Q: The target is a putative anti-sigma-B factor antagonist from Legionella: MTTIKFKPETNLTFKTVVTVRNQLYQAMAESPAEKFCLDLSAVNHCDSAGLALIIEARKLCKQKNKIFDVVGISPETQSLAEFCGVKSLLQFA

The starting binder is this nanobody: DVQLVESGGGLVQPGGSLRLSCAASGFTFSSYTMGWFRQAPGKEREFIGAIGKGGYIWYYAVSEKGRFTISRDNSKNTLYLQMNSLRPEDTAVYYCAAFDASMTDFRVERALYWGQGTLVTVSS

The two are predicted to dock like this:
Amino acid sequence: MTTIKFKPETNLTFKTVVTVRNQLYQAMAESPAEKFCLDLSAVNHCDSAGLALIIEARKLCKQKNKIFDVVGISPETQSLAEFCGVKSLLQFA
Amino acid sequence: DVQLVESGGGLVQPGGSLRLSCAASGFTFSSYTMGWFRQAPGKEREFIGAIGKGGYIWYYAVSEKGRFTISRDNSKNTLYLQMNSLRPEDTAVYYCAAFDASMTDFRVERALYWGQGTLVTVSS
């Protein structure tokens, strides 16, 4: 059994989110891993599309019975999540 | 000819660190997912972890406790394993392996290429 760690090294914005989403889905495809760790420590800018992708990753993990963990969330991203009313959905480990 | 050549193994004291290297030749290194395995005496070869071709996705065995870090340098065709806080039970022959870039289930029989291994001994 394995843990998947995914660390995007690009911004999470309307411009990039489709590419990052495809990479995330590929990493999860047919994987026996029990845990998914999204490492955002290299993400300098996140807009509402990026936040939606983070929430989608959490939902996908729940559907596949995987533990979802997110680390390295910037203050900017935390503020956006709070403004959008989804801070509690992004349980920080 | 495809070659994977591990290096950096040796004798280290408990609590010490080692950095293993795997030099690749004979194929397009940047197109493959690369993994590390180890085999202790009398045991089956076990998966440690792997890193995707872009260097932004890692796959780690559940038994991995955060002491090992996998990286790659595609410009040097080299895969790395940084091992910290080494313990006697980490004593094994360490192997690198190449996998298809779409692989997410890292079983021994699915590896496309193997290195010959490098021995790591952790002992006082």

Where do they meet?

A: Numbering sequentially along each chain, the binder's CDR2 and adjoining framework run beside the target's first strand. Binder Tyr56, Trp58, Tyr60 and Val62 form backbone hydrogen bonds with target Lys7, Lys5, Thr3 and Met1, respectively. CDR3 reaches a target helix and loop, around Ala27 to Pro32. All structures and binding changes here are computed, with none confirmed by measurement.

Q: What happens with Gly52Asn and Tyr59Val in the binder's CDR2?

A: The variant scores below the start. Gly52 has no lasting contact, while Tyr59 rests against target Ile4. The variant cannot be placed reliably, so its contacts are unknown.

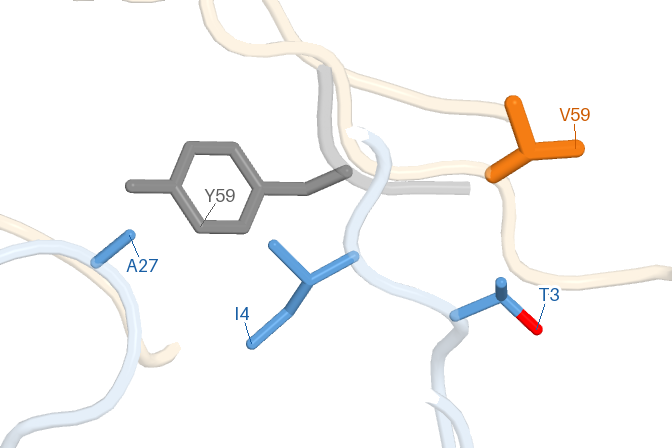
Tyr59Val overlaid on the earlier pose near target Thr3, Ile4 and Ala27, with the old side chain gray, the new orange and the target blue. These views use one predicted model apiece and draw its polar contacts as dashes; some don't hold up in repeat predictions, and the text doesn't count them.

Q: And Tyr59Val alone?

A: It is also a predicted loss. No dependable pose emerges, but the shorter valine may fail to cover target Ile4 as the ring does.

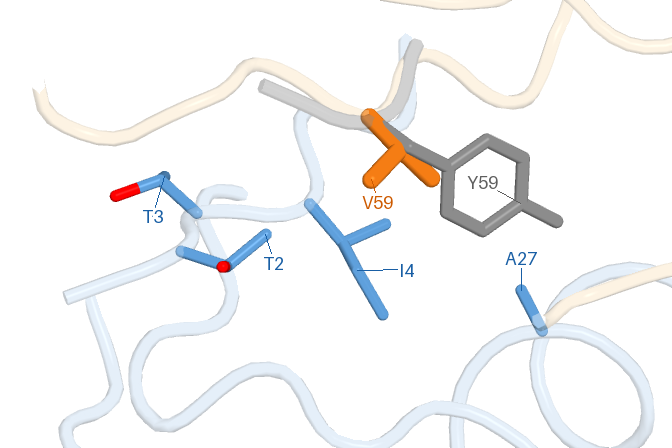
Tyr59Val near target Thr2, Thr3, Ile4 and Ala27.

Q: What about Tyr56Ala, Trp58Tyr and Asp105Ile?

A: They come out behind in the prediction, so the start stays. Tyr56 lies against target Phe6 and Gln23, Trp58 against Lys5 and Lys7, and Asp105 against Pro32. The new contacts are uncertain, though shrinking both aromatics could sacrifice packing.

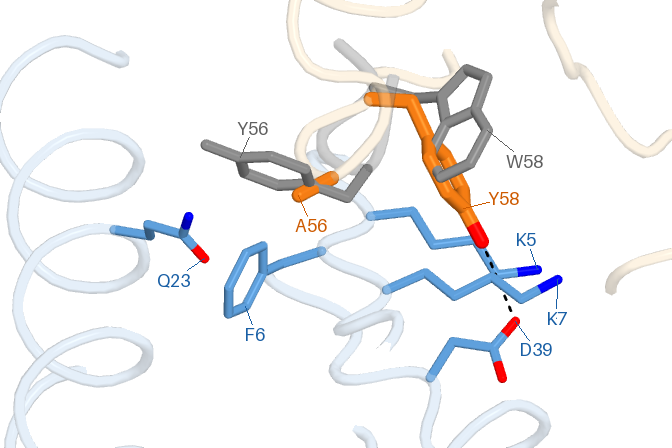
Tyr56Ala and Trp58Tyr near target Lys5, Phe6, Lys7 and Gln23.

Q: How do Ser102Asn and Thr104Tyr fare in CDR3?

A: They bring a predicted gain, giving the best design so far. Ser102 grazes target Gln26, whereas Asn102 has no lasting contact. Tyr104 keeps threonine's contact with target Ser31, trades Ala27 for Ala29, and hydrogen-bonds to the backbone of Gln26 instead of Ala29. Binder Tyr56 loses its hydrogen bond to target Gln23. The ring may fit this helix end well, but neither swap is isolated.

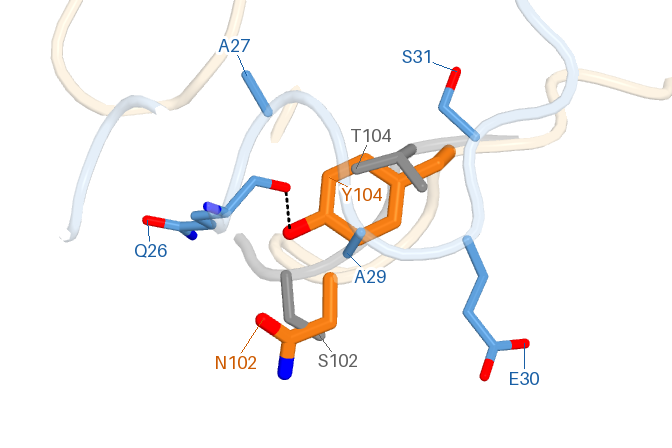
Thr104Tyr and Ser102Asn near target Gln26, Ala29 and Ser31.

Q: What does Tyr59Val do on that background?

A: It scores far below the best design so far, with no trustworthy placement. Again, removing the ring from target Ile4 may be the cost.

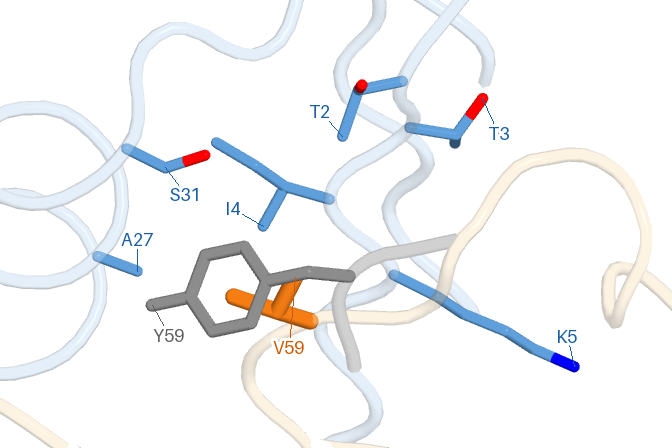
Tyr59Val near target Thr2, Ile4 and Ala27.

Q: And Tyr56Gln, Ile57Glu and Trp58Tyr?

A: The predicted loss is large, and the pose is unresolved. Ile57 sits against target Ala27, where a charged glutamate could be costly to bury, and glutamine removes the ring beside target Phe6.

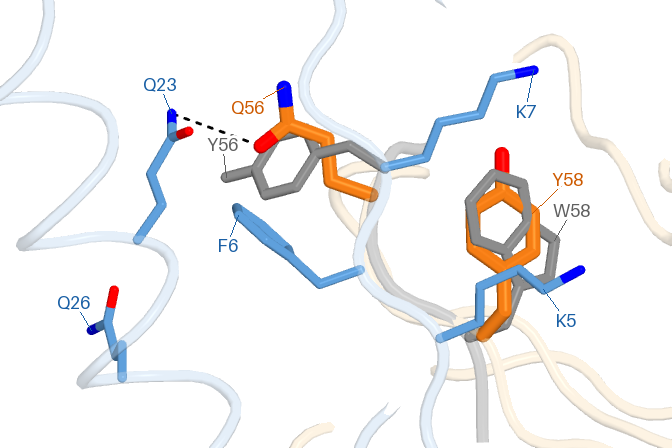
Tyr56Gln and Trp58Tyr near target Lys5, Phe6 and Lys7.

Q: What about Tyr56Phe, Trp58Pro and Tyr104Asn?

A: Together they are predicted to be very damaging, with no reliable pose. Proline lacks an amide hydrogen and could disrupt backbone pairing with target Lys5. The other swaps remove a hydroxyl at 56 and the ring beside target Ala29 and Ser31.

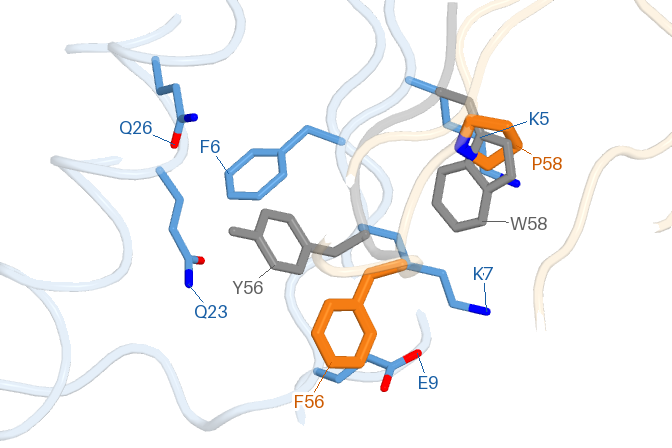
Tyr56Phe and Trp58Pro overlaid on the earlier pose near target Lys5, Phe6 and Lys7.

Q: And Trp58Phe, Tyr59Val and Tyr104Thr?

A: This variant comes out ahead in the prediction, and all three swaps carry forward. Phe58 keeps the backbone bond and packing with target Lys5 but leaves Lys7. Val59 meets target Thr2 instead of Ile4, Thr104 hydrogen-bonds to the target's Glu30 backbone, and binder Ile57 gains contact with target Gln26. Since Tyr59Val alone scores poorly, its effect seems to depend on its surroundings, perhaps the smaller ring next door.

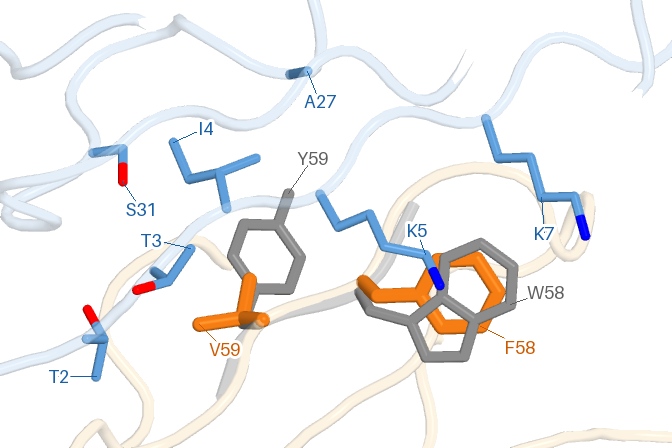
Trp58Phe and Tyr59Val near target Thr2, Ile4, Lys5 and Lys7.

Q: From there, how do Tyr56Asp, Ile57Phe and Thr104Ser fare?

A: They make a much poorer predicted binder, whose contacts are unclear. Aspartate would put charge beside target Phe6, and phenylalanine might crowd target Gln26 and Ala27, where isoleucine fits. Serine keeps threonine's hydroxyl and is chemically the mildest change.

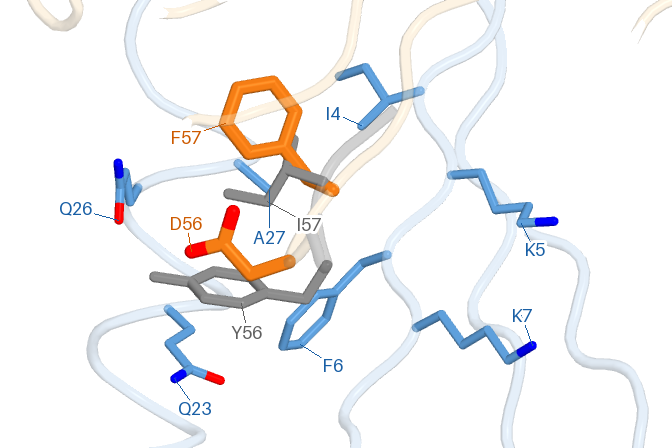
Ile57Phe and Tyr56Asp overlaid on the earlier pose near target Phe6, Gln26 and Ala27.

Q: What about Tyr56Met, Phe58Glu and Asp105Ile?

A: They score far below the best design so far. Met56 keeps tyrosine's contacts and adds packing against target Lys7 and Pro8, while Glu58 still pairs with target Lys5. Ile105 loses aspartate's faint contact with target Pro32, and binder Ile57 leaves target Gln26. Intact backbone pairing is apparently not enough.

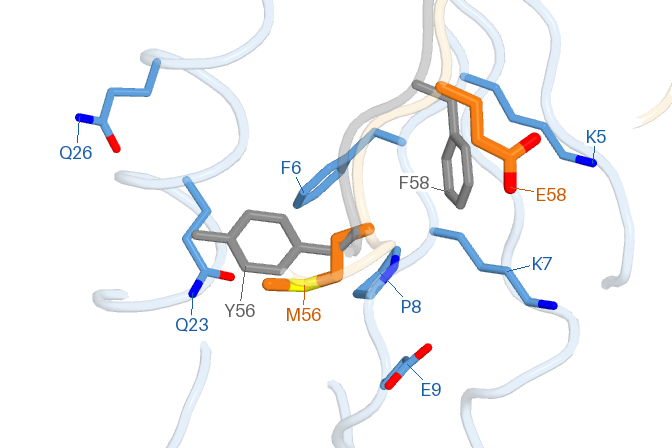
Tyr56Met and Phe58Glu near target Lys5, Phe6, Lys7 and Pro8.

Q: And Phe58Gln alone?

A: That is a large predicted loss. Gln58 retains the backbone bond and packing with target Lys5, though binder framework residue Phe47 loses target Thr2. A flat, nonpolar ring probably covers the lysine's hydrocarbon stem better than a flexible amide does.

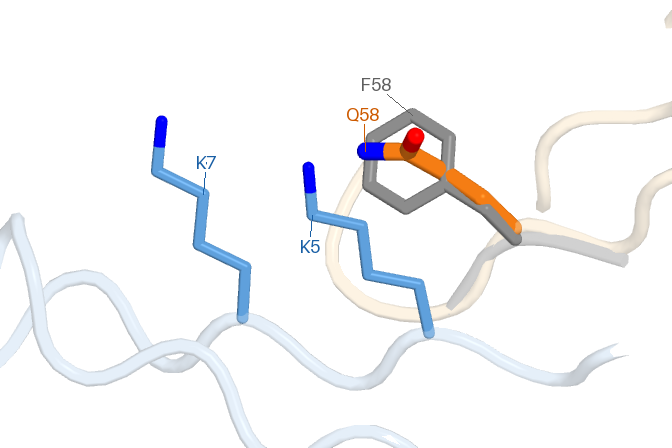
Phe58Gln near target Lys5 and Lys7.

Q: What do Phe58Glu, Val59Tyr and Asp105Thr do?

A: They come out far behind in the prediction, without a settled pose. Glutamate might attract target Lys5, but it gives up the ring. Tyrosine adds bulk by target Thr2 and threonine removes a charge near target Pro32, so the causes cannot be separated.

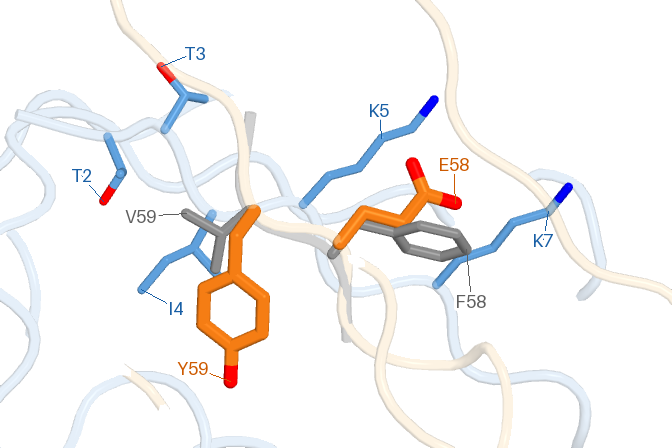
Phe58Glu and Val59Tyr near target Thr2, Ile4 and Lys5.

Q: How about Tyr56Phe with Asp105Tyr?

A: The pair is predicted to be highly damaging, and its placement is uncertain. Phenylalanine retains a ring for target Phe6, so the cause could be its missing hydroxyl, the replacement of aspartate near target Pro32, or both.

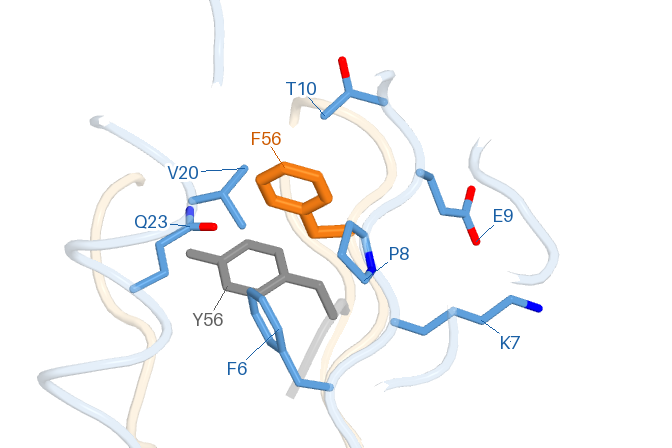
Tyr56Phe near target Phe6, Lys7 and Gln23.

Q: And Val59Asn?

A: It scores far below the best design so far. Valine's contact with target Thr2 disappears, asparagine finds no stable partner, and the binder sits differently. Valine is nonpolar and favors strands, so asparagine may undermine both packing and backbone shape.

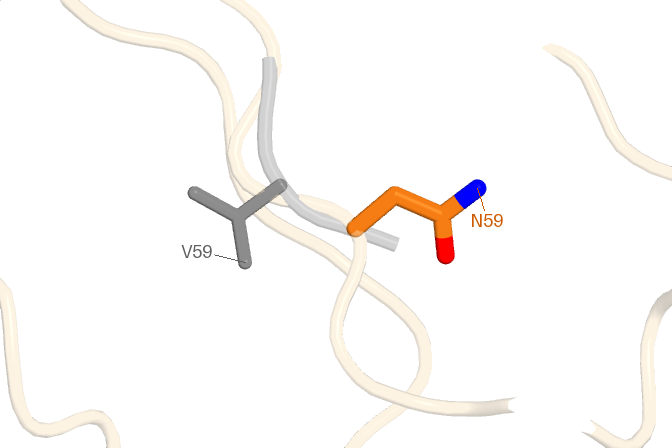
Val59Asn with the old binder overlaid on the new pose and no target residue near enough to draw.

Q: What about Tyr56Ala, Ala101Gly and Asp105Ile?

A: The result is a far poorer predicted binder with no dependable pose. Alanine removes the ring that meets target Phe6 and Gln23. Ala101 has no lasting contact and Asp105 very little, so their swaps might act through CDR3's shape.

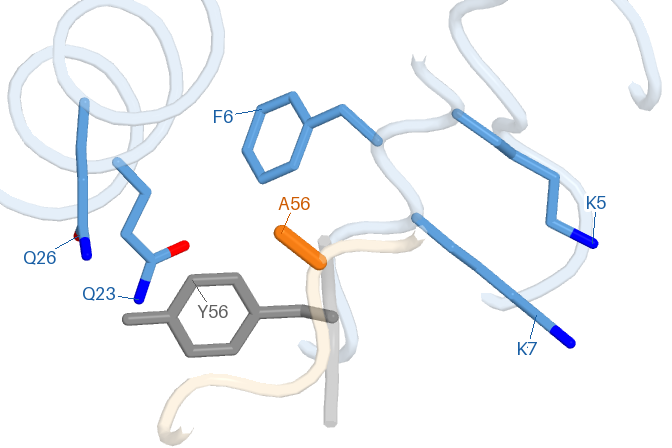
Tyr56Ala overlaid on the earlier pose near target Phe6, Lys7 and Gln23.

Q: What does Asp105Val do by itself?

A: It brings a large predicted loss. Asp105 only brushes target Pro32 and the variant cannot be placed reliably, so contacts do not explain this. Aspartate may support the loop's conformation, and its removal could contribute to the earlier losses involving 105.

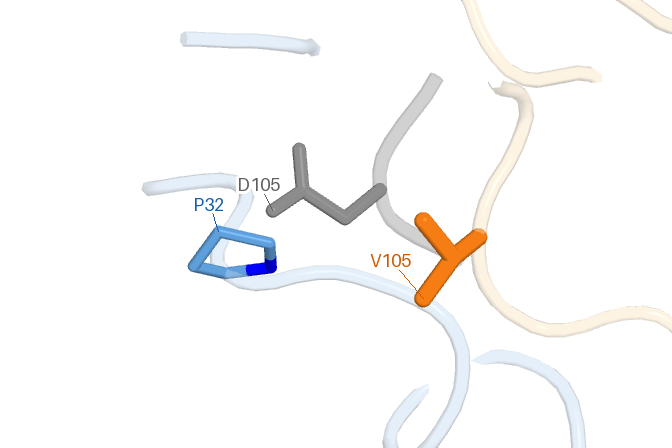
Asp105Val near target Pro32.

Q: How do Tyr56Val, Ile57Leu and Phe58Val fare?

A: They come out far behind in the prediction, with contacts unresolved. The valines remove the rings beside target Phe6 and Lys5, and leucine changes the shape facing target Gln26 and Ala27. Nonpolar character alone seems insufficient.

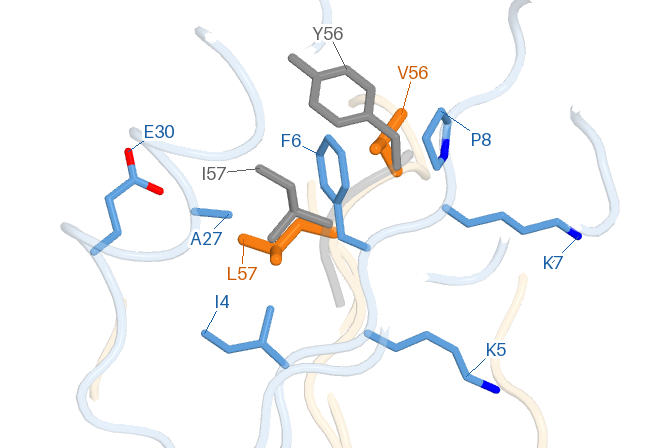
Tyr56Val and Ile57Leu near target Phe6, Lys7 and Ala27.

Q: And Gly52Asn by itself?

A: It scores above the best design so far and is kept. Glycine has no lasting contact, while asparagine lightly touches target Gln26. That hardly explains the gain, though replacing flexible glycine may steady CDR2. Its earlier loss came alongside Tyr59Val, which also lost alone on that background.

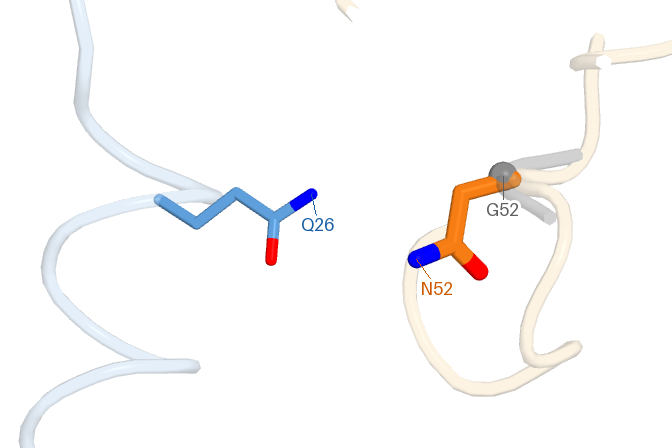
Gly52Asn near target Gln26.

Q: What about Thr104Ser?

A: It is predicted to be tolerated, scoring about level, so Thr104 stays. Threonine now only skims target Ala29, Glu30 and Pro32. Serine hydrogen-bonds to the Glu30 backbone without clear benefit, perhaps because water competes for that bond.

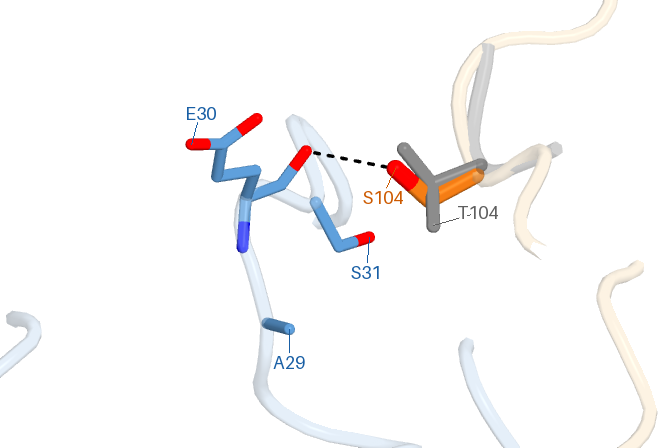
Thr104Ser near target Ala29, Glu30 and Ser31.

Q: Which design is best overall?

A: The one carrying Gly52Asn, Trp58Phe, Tyr59Val and Ser102Asn, a far better predicted binder than the start, with a confidently modelled interface: DVQLVESGGGLVQPGGSLRLSCAASGFTFSSYTMGWFRQAPGKEREFIGAINKGGYIFVYAVSEKGRFTISRDNSKNTLYLQMNSLRPEDTAVYYCAAFDANMTDFRVERALYWGQGTLVTVSS

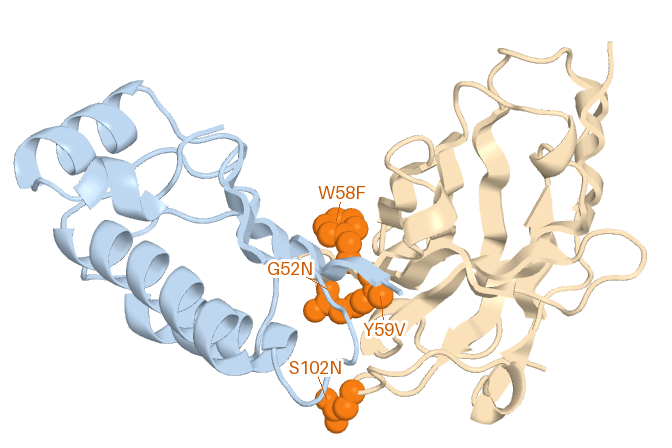
The whole complex, target pale blue and binder pale orange, with side chains that differ from the start as orange spheres.

Q: What does this target want from a binder?

A: The predictions favor backbone pairing through binder positions 56, 58, 60 and 62, supported by well-fitted side chains. These are Tyr56 against target Phe6 and Gln23, Ile57 against Gln26 and Ala27, and Phe58 along Lys5, although 56 and 57 are never swapped alone. Val59 joins binder Phe47 at target Thr2, but is favored only in designs that also carry Phe58. The predictions also prefer asparagine at 52 and aspartate at 105, and accept threonine or serine at 104. They disfavor glutamine at 58, asparagine at 59, valine at 105, and combinations that strip away the aromatic rings at 56 or 58.